Redesigning a minibinder for a corrinoid adenosyltransferase

The target is a corrinoid adenosyltransferase from Candidatus Roizmanbacteria, possibly just one domain of it.

Target sequence: MKVTTKKGDTGTTTLFNQAGIPKHDPLIMLIGENDEAQSFLGLLKTALTDPDIQAYLTDLQRHIYQMMGELSHGPKVPELLLAQWLTELEKREEALLARTPIGNKFIIPGENKKEAWCHVARTAVRRLERNYSHYAAGNPEVKKFIPFINRLSDYLFILGRSYTV

Starting binder sequence: QDLYDIKIDEGSLFTLSEEERKEILKSFAKYMKERGYSDEEIKKHFKEWLRTGSNEIFDDFIIYMVRKIV

A model of the two together, with the target as the first chain:
Amino acid sequence: MKVTTKKGDTGTTTLFNQAGIPKHDPLIMLIGENDEAQSFLGLLKTALTDPDIQAYLTDLQRHIYQMMGELSHGPKVPELLLAQWLTELEKREEALLARTPIGNKFIIPGENKKEAWCHVARTAVRRLERNYSHYAAGNPEVKKFIPFINRLSDYLFILGRSYTV
Amino acid sequence: QDLYDIKIDEGSLFTLSEEERKEILKSFAKYMKERGYSDEEIKKHFKEWLRTGSNEIFDDFIIYMVRKIV
Repeated sequence: MKVTTKKGDTGTTTLFNQAGIPKHDPLIMLIGENDEAQSFLGLLKTALTDPDIQAYLTDLQRHIYQMMGELSHGPKVPELLLAQWLTELEKREEALLARTPIGNKFIIPGENKKEAWCHVARTAVRRLERNYSHYAAGNPEVKKFIPFINRLSDYLFILGRSYTV
Repeated sequence: QDLYDIKIDEGSLFTLSEEERKEILKSFAKYMKERGYSDEEIKKHFKEWLRTGSNEIFDDFIIYMVRKIV
């Protein structure tokens, strides 16, 4: 460990993975899955036209970057902040549901581009959740993020349905 | 008067040891000085981040550091 407050065993060298953990390490692979998921949120953002939803997608991308920061030994995301992220997701999902007559009918993804891109982002987020669950088996500290990731996929589903009505 | 003597205020959202806070601030200050920010600006943004968990400049620092990994 090449760091920090002192010699070899300080916190600074490990901060943001400055010690250079190999790219095939499961931690680096999980960080990469976060990066892909936030990138799909970015792509979705460019496909949508509602400025409030676009700004919120940017907020969600920043939240995922903060999660990647913690994974890379940066500042840990406080539980209170994570709860605030979750509360906002749930509030926005509720608002969408109130405006979206869902019905009982299954609709195969691909009715239009906005809805289709919501589903692409949703499935990327669902893959991210599976990777977190896998990694959490040996690293329980990351379990705290799973409720947020799960709710994010729910939000993206409802957002996609809002474009089919 | 030292930049690194910033104390955690009441209402900080983060529970950080003094060592953790100084190490994070040292890294953030390096990032900010490389971009021409004054010590006063560095203190302002760091304190806001500690208090709220959100600061656009500090978030950009996190993104910058993480992008080197991926």

All the structures and outcomes here are computed predictions, and none has been checked by experiment.

1. What's the likely effect of M65E on the starting binder, our template? Result: Likely no real change in binding, so the template stays. The binder's Met65, in helix 3, rests against target Phe16. Glutamate keeps that contact and adds a hydrogen bond to the same residue's backbone, while binder Ser27, Lys68 and Ile69 pick up contacts on this target loop. The cost of partly burying a charge may offset these gains.

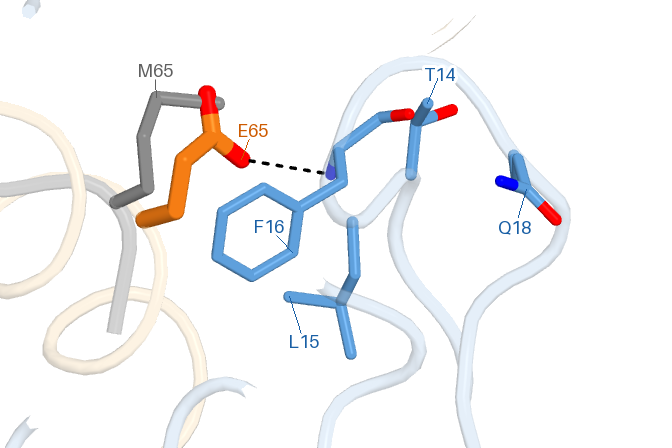
M65E beside target Leu15 and Phe16, with the old side chain in gray, the new one in orange and target residues in blue. Dashes in these pictures mark polar contacts in a single prediction; only those that persist from model to model count as bonds in the text.

2. If we swap in W49Y, D59E and V66Y, does the binder hold onto the target any differently? Result: Yes, its predicted hold is far weaker. In the template, Trp49 touches target Pro75, Asp59 hydrogen-bonds to target Gln66, and Val66 sits against target Tyr65 and Met68. The variant cannot be placed reliably. Tyrosine may be too bulky for valine's spot, though any of the three substitutions could be responsible.

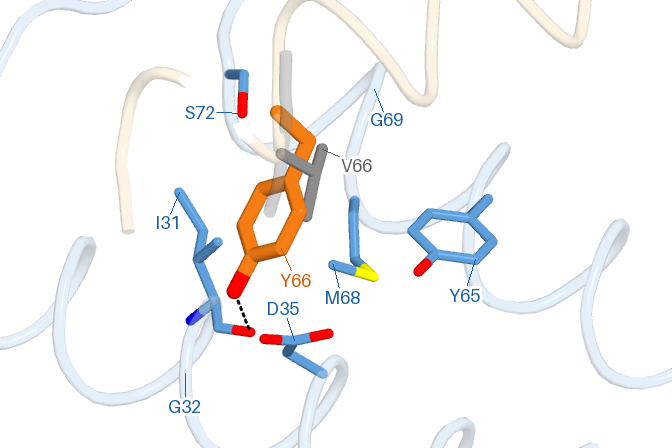
V66Y near target Tyr65, Met68 and Gly69.

3. Does combining E56Q, F58L and I69F reduce predicted binding? Result: Yes, it is predicted to. All three lie in helix 3. Neutral Gln56 cannot keep glutamate's salt bridge to target Arg62, and Leu58 loses phenylalanine's contact with target Pro75, as does binder Ile62. Phe69 only grazes target Phe16 and Ser72, where isoleucine fitted closely. Each site loosens, so the blame cannot be assigned.

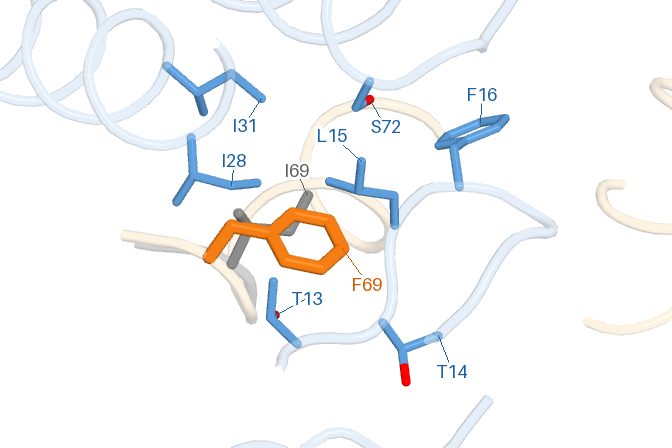
I69F near target Phe16, Ile31 and Ser72.

4. Would the E19M, D59A, I62E variant be expected to bind less well than the template? Result: Yes, weaker binding is predicted. Binder position 19 has no lasting target contact either way. Ala59 cannot make aspartate's hydrogen bond to target Gln66. Glu62 still meets target Phe16 but loses target Pro75, and a carboxylate is probably a poor partner for these nonpolar rings.

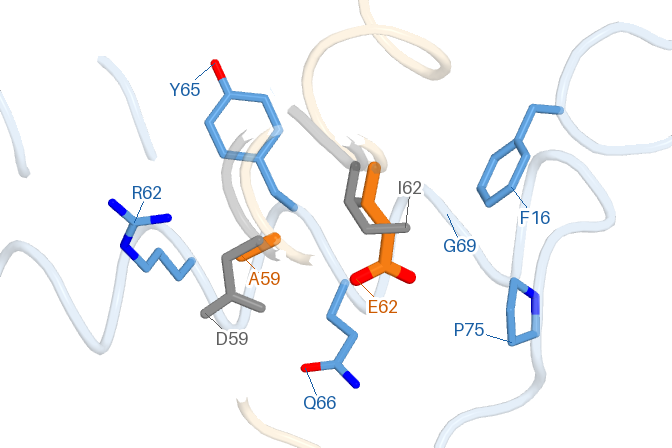
I62E and D59A near target Phe16, Arg62, Gln66 and Pro75.

5. Is it correct to say that the F14A, I24L, I62R variant outperforms the template? Result: Incorrect; it is predicted to bind far worse. The binder's Phe14 lay against target Pro78, Ile24 against target Pro75, and Ile62 against target Phe16 and Pro75. No dependable bound arrangement emerges for the variant. Removing a ring, reshaping a side chain and introducing a charge together plausibly disrupt this hydrophobic packing.

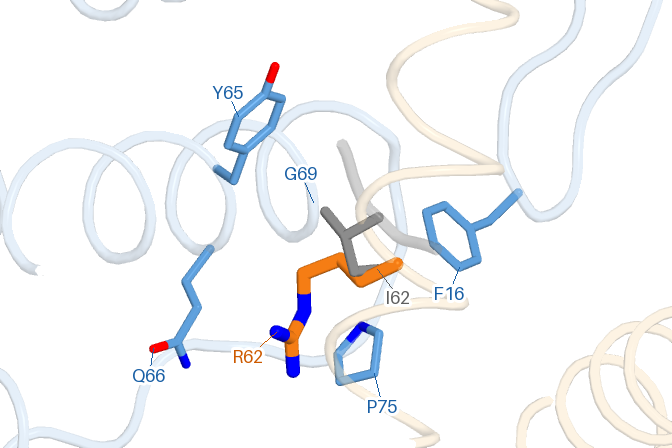
I62R near target Phe16, Tyr65 and Pro75.

6. What's the likely effect of F61L? Result: Likely a loss in binding. The binder's Phe61, in helix 3, leans on target Phe16. Leucine no longer makes steady contact, and neighboring Ile62 comes away from target Pro75. This lone substitution suggests that being hydrophobic is not enough here: the position seems to need an aromatic ring's reach and broad face.

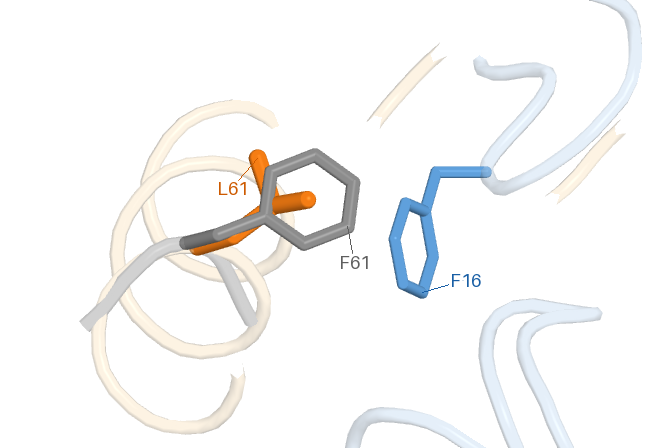
F61L beside target Phe16.

7. If we swap in E23Q, I63V and I69M, does the binder's grip change? Result: Yes, it is predicted to loosen. Binder position 23 only brushes the target before and after. Val63 still meets target Tyr65, and Met69 keeps isoleucine's partners, target Phe16, Asn17 and Ser72. The visible loss is next door, where binder Val70 leaves target Asp35 and Met68, perhaps because the end of helix 3 sits differently.

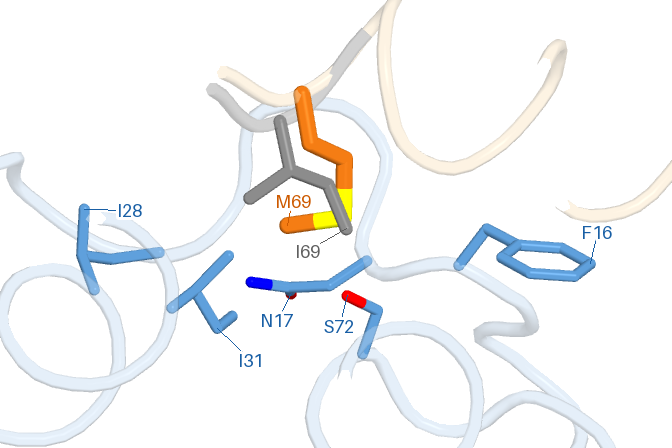
I69M near target Phe16, Asn17 and Ser72.

8. Does combining G53H, E56P and F61V reduce predicted binding? Result: Yes, a large reduction is predicted. The backbone of binder Gly53, in a loop, hydrogen-bonded to target Gln66, while Glu56 paired with target Arg62 and Phe61 met target Phe16. The variant has no convincing placement. Histidine may strain the loop, proline removes a charge and stiffens the backbone, and valine lacks the ring, so each is a suspect.

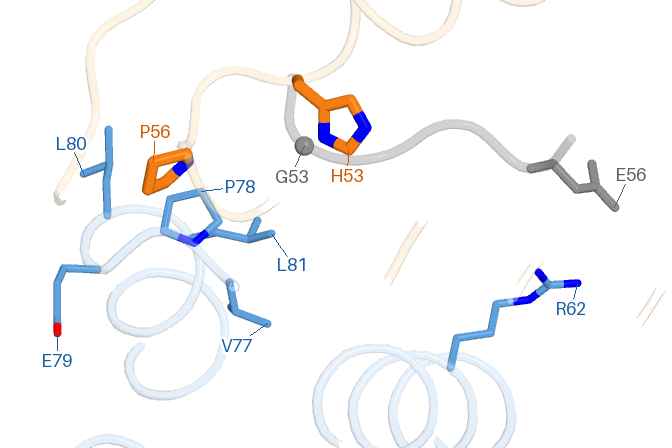
G53H and E56P near target Arg62, Pro78 and Leu80, with the variant laid onto the template's pose.

9. Would the S27A, D59N, F61W variant be expected to bind less well than the template? Result: No, comparable binding is predicted, and the template is kept. Trp61 stays on target Phe16, consistent with an aromatic preference, and Ala27 skims target Leu15 as serine did. Asn59 gives up the hydrogen bond to target Gln66, and binder Asp60 loses its salt bridge to target Arg62. A new contact between binder Glu23 and target Leu15 may partly compensate.

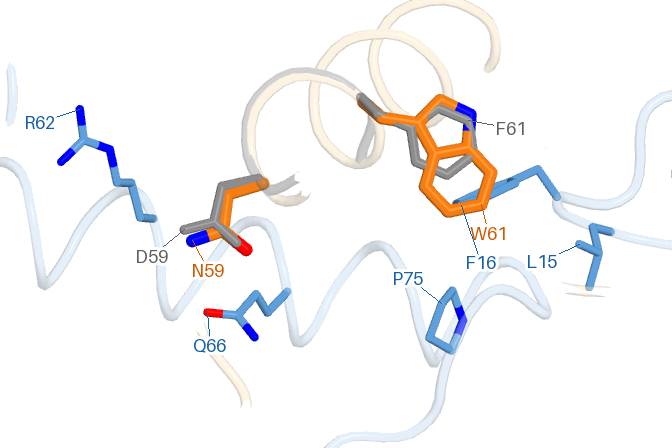
F61W and D59N near target Phe16, Arg62 and Gln66.

10. Is it correct to say that F14Y outperforms the template? Result: Correct; it is predicted to bind better and becomes the new template. In its binder loop, Phe14 touched target Pro78, and tyrosine reaches target Val77 as well. Keeping the ring while adding a hydroxyl appears to suit this partly exposed target loop. The gain comes even though binder Arg67 loses its hydrogen bond to target Tyr65.

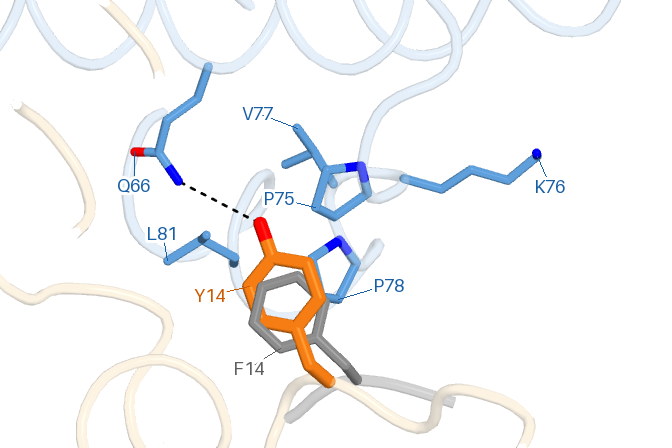
F14Y near target Gln66, Val77 and Pro78, with the old binder laid onto the new pose.

11. What's the likely effect of E23Q alone? Result: Likely a loss in binding. Neither glutamate nor glutamine at this helix 1 position keeps a steady target contact. Elsewhere, binder Lys68 gains a backbone hydrogen bond with target Thr13, while binder Glu56 loses its salt bridge to target Arg62. The local contacts do not explain the decline.

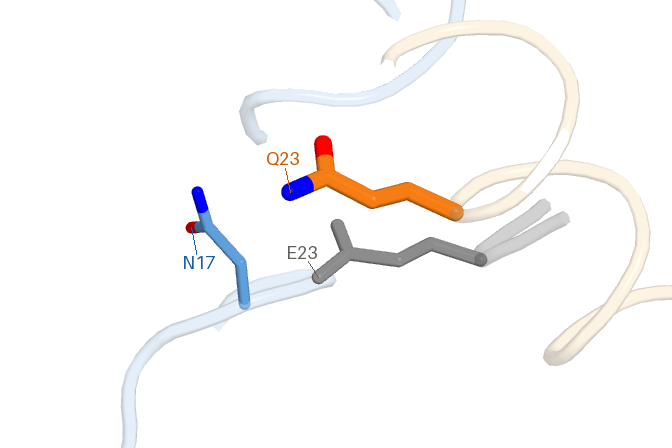
E23Q near target Asn17.

12. If we swap in E23R, W49F and M65Q, does the binder hold on any differently? Result: Yes, it is predicted to hold on far better, and all three join Tyr14 in the template. Where Glu23 had no stable partner, long Arg23, rich in hydrogen-bond donors, bonds to the backbones of target Phe16 and His73 and to target Gln18, and rests against target Asn17. Phe49 keeps tryptophan's contact with target Pro75 and adds target Gln66. Gln65 keeps methionine's packing on target Phe16 and bonds to its backbone, as glutamate did, but without a charge. Binder Tyr14 also gains target Lys76 and Leu81, and binder Leu16 gains target Pro75. Arginine's network is striking, but its share of the gain is not isolated.

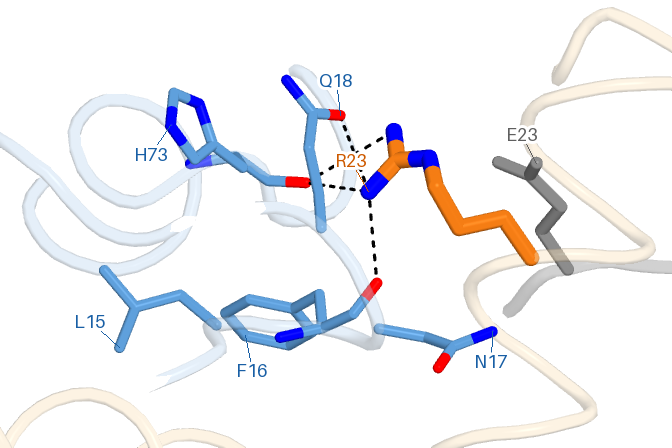
E23R near target Phe16, Asn17, Gln18 and His73.

13. Does combining E20S, I24N and F49W reduce predicted binding? Result: Yes, by a wide predicted margin. Binder Glu20 only grazed target Lys76, so serine has little to lose. Ile24 touched target Phe16, Gly74 and Pro75, whereas polar Asn24 keeps just Pro75. Trp49 drops the contact with target Gln66. Binder Tyr14 and Arg23 also lose hydrogen bonds, to target Gln66 and the Phe16 backbone respectively, suggesting that the packing helps position them.

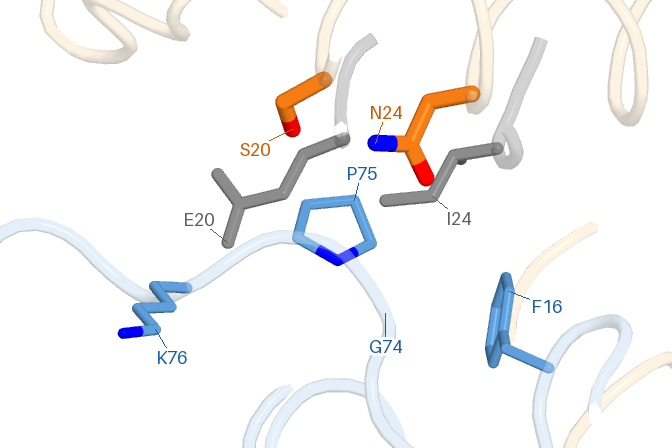
I24N and E20S near target Phe16, Pro75 and Lys76.

14. Would the V66L variant be expected to bind less well than the template? Result: Yes, weaker binding is predicted. The binder's Val66 sits against target Met68. Leucine keeps that and adds target Tyr65, yet binder Ser27 slips off target Asn17. The larger side chain may nudge the binder away from the target helix, so an extra contact need not mean a better fit.

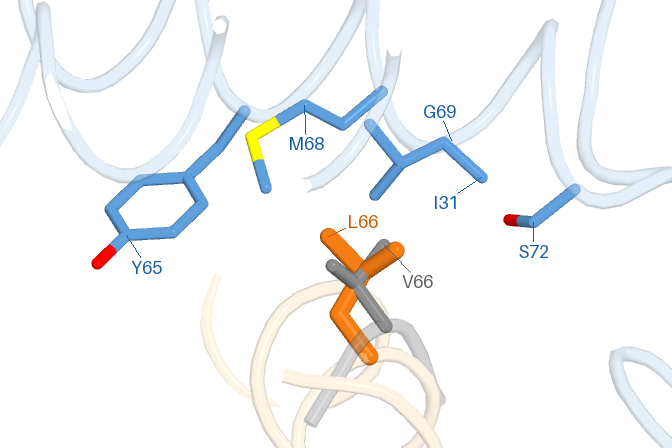
V66L near target Tyr65, Met68 and Gly69.

15. Is it correct to say that S27Y outperforms the template? Result: Incorrect; it is predicted to underperform. The binder's small Ser27, in helix 1, tucks against target Phe16 and Asn17. Tyrosine hydrogen-bonds to the target Phe16 backbone but loses Asn17, and binder Arg23 gives up its bonds to that backbone and to target Gln18. Despite a few gains along helix 3, the ring seems to displace a more useful interaction.

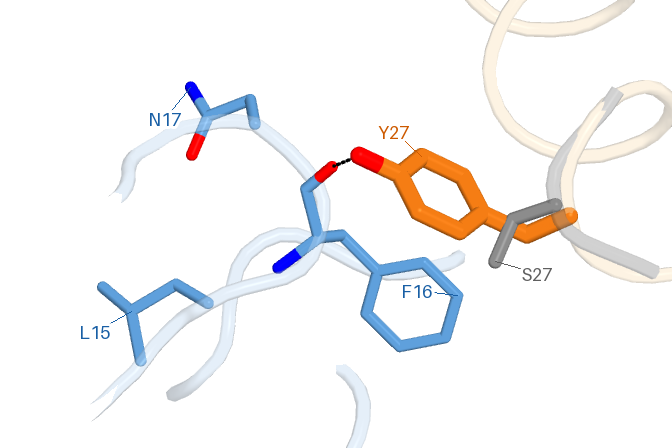
S27Y near target Leu15, Phe16 and Asn17.

16. What's the likely effect of F61D, I62F and I69V together? Result: Likely a large loss in binding. In the template, Phe61 and Ile62 both meet target Phe16, Ile62 also meets target Gln66, and Ile69 lies against target Leu15, Ile28 and Ile31. The variant finds no reliable position. Losing the ring at 61 fits the F61L result, but crowding at 62 or a gap at 69 could contribute too.

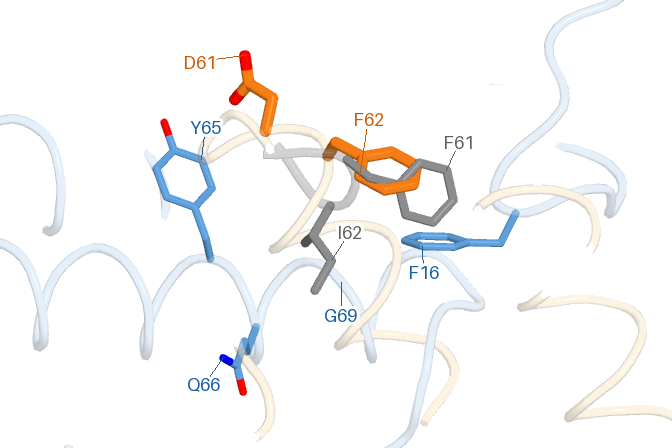
F61D and I62F near target Phe16, Tyr65 and Gln66, with the variant laid onto the template's pose.

17. If we swap in S27Q, does the binder hold on any differently? Result: Yes, its predicted hold weakens. Like tyrosine, Gln27 bonds to the target Phe16 backbone and gives up serine's contact with target Asn17. Again binder Arg23 loses its bonds to that backbone and to target Gln18. Two quite different side chains having the same effect suggests that longer residues here compete with the arginine.

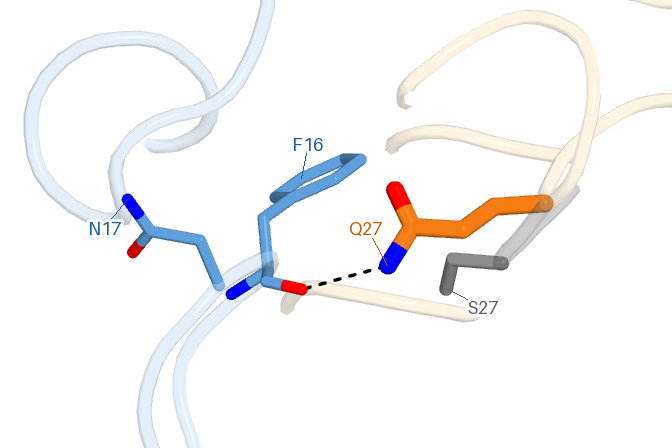
S27Q beside target Phe16 and Asn17.

The best design overall is variant 12, which carries F14Y, E23R, W49F and M65Q and is predicted to bind far better than the starting binder.

Its sequence: QDLYDIKIDEGSLYTLSEEERKRILKSFAKYMKERGYSDEEIKKHFKEFLRTGSNEIFDDFIIYQVRKIV

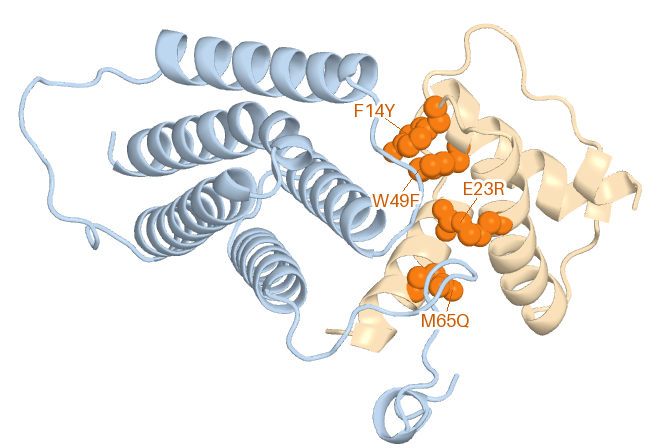
The whole final complex, with the target in pale blue, the binder in pale orange and side chains that differ from the start as orange spheres.

The predictions favor a binder that surrounds target Phe16 and Pro75 with nonpolar side chains: an aromatic at 61, isoleucines at 24 and 62, and phenylalanines at 49 and 58. Tyrosine is favored at 14, where it lies along target Pro75 to Pro78 and hydrogen-bonds to target Gln66. Binder Ile63, Val66, Ile69 and Val70 cover the target helices around Tyr65, Met68 and Ile31. Of all these, only positions 14, 61 and 66 were changed alone.

For polar contacts, the models favor Arg23 and Gln65, which bond to the target's loop backbone and were introduced together with Phe49, and a small residue at 27 that leaves arginine room. The best design also keeps Gly53 and Asp59 bonded to target Gln66 and Asp60 paired with target Arg62, although variant 9 shed the latter two interactions without a net predicted loss.

The predictions argue against a nonaromatic residue at 61, extra bulk at 27 or 66 and, less certainly, a charge at 62 or a polar residue at 24. They also discourage adding a hydrogen bond that displaces an existing network.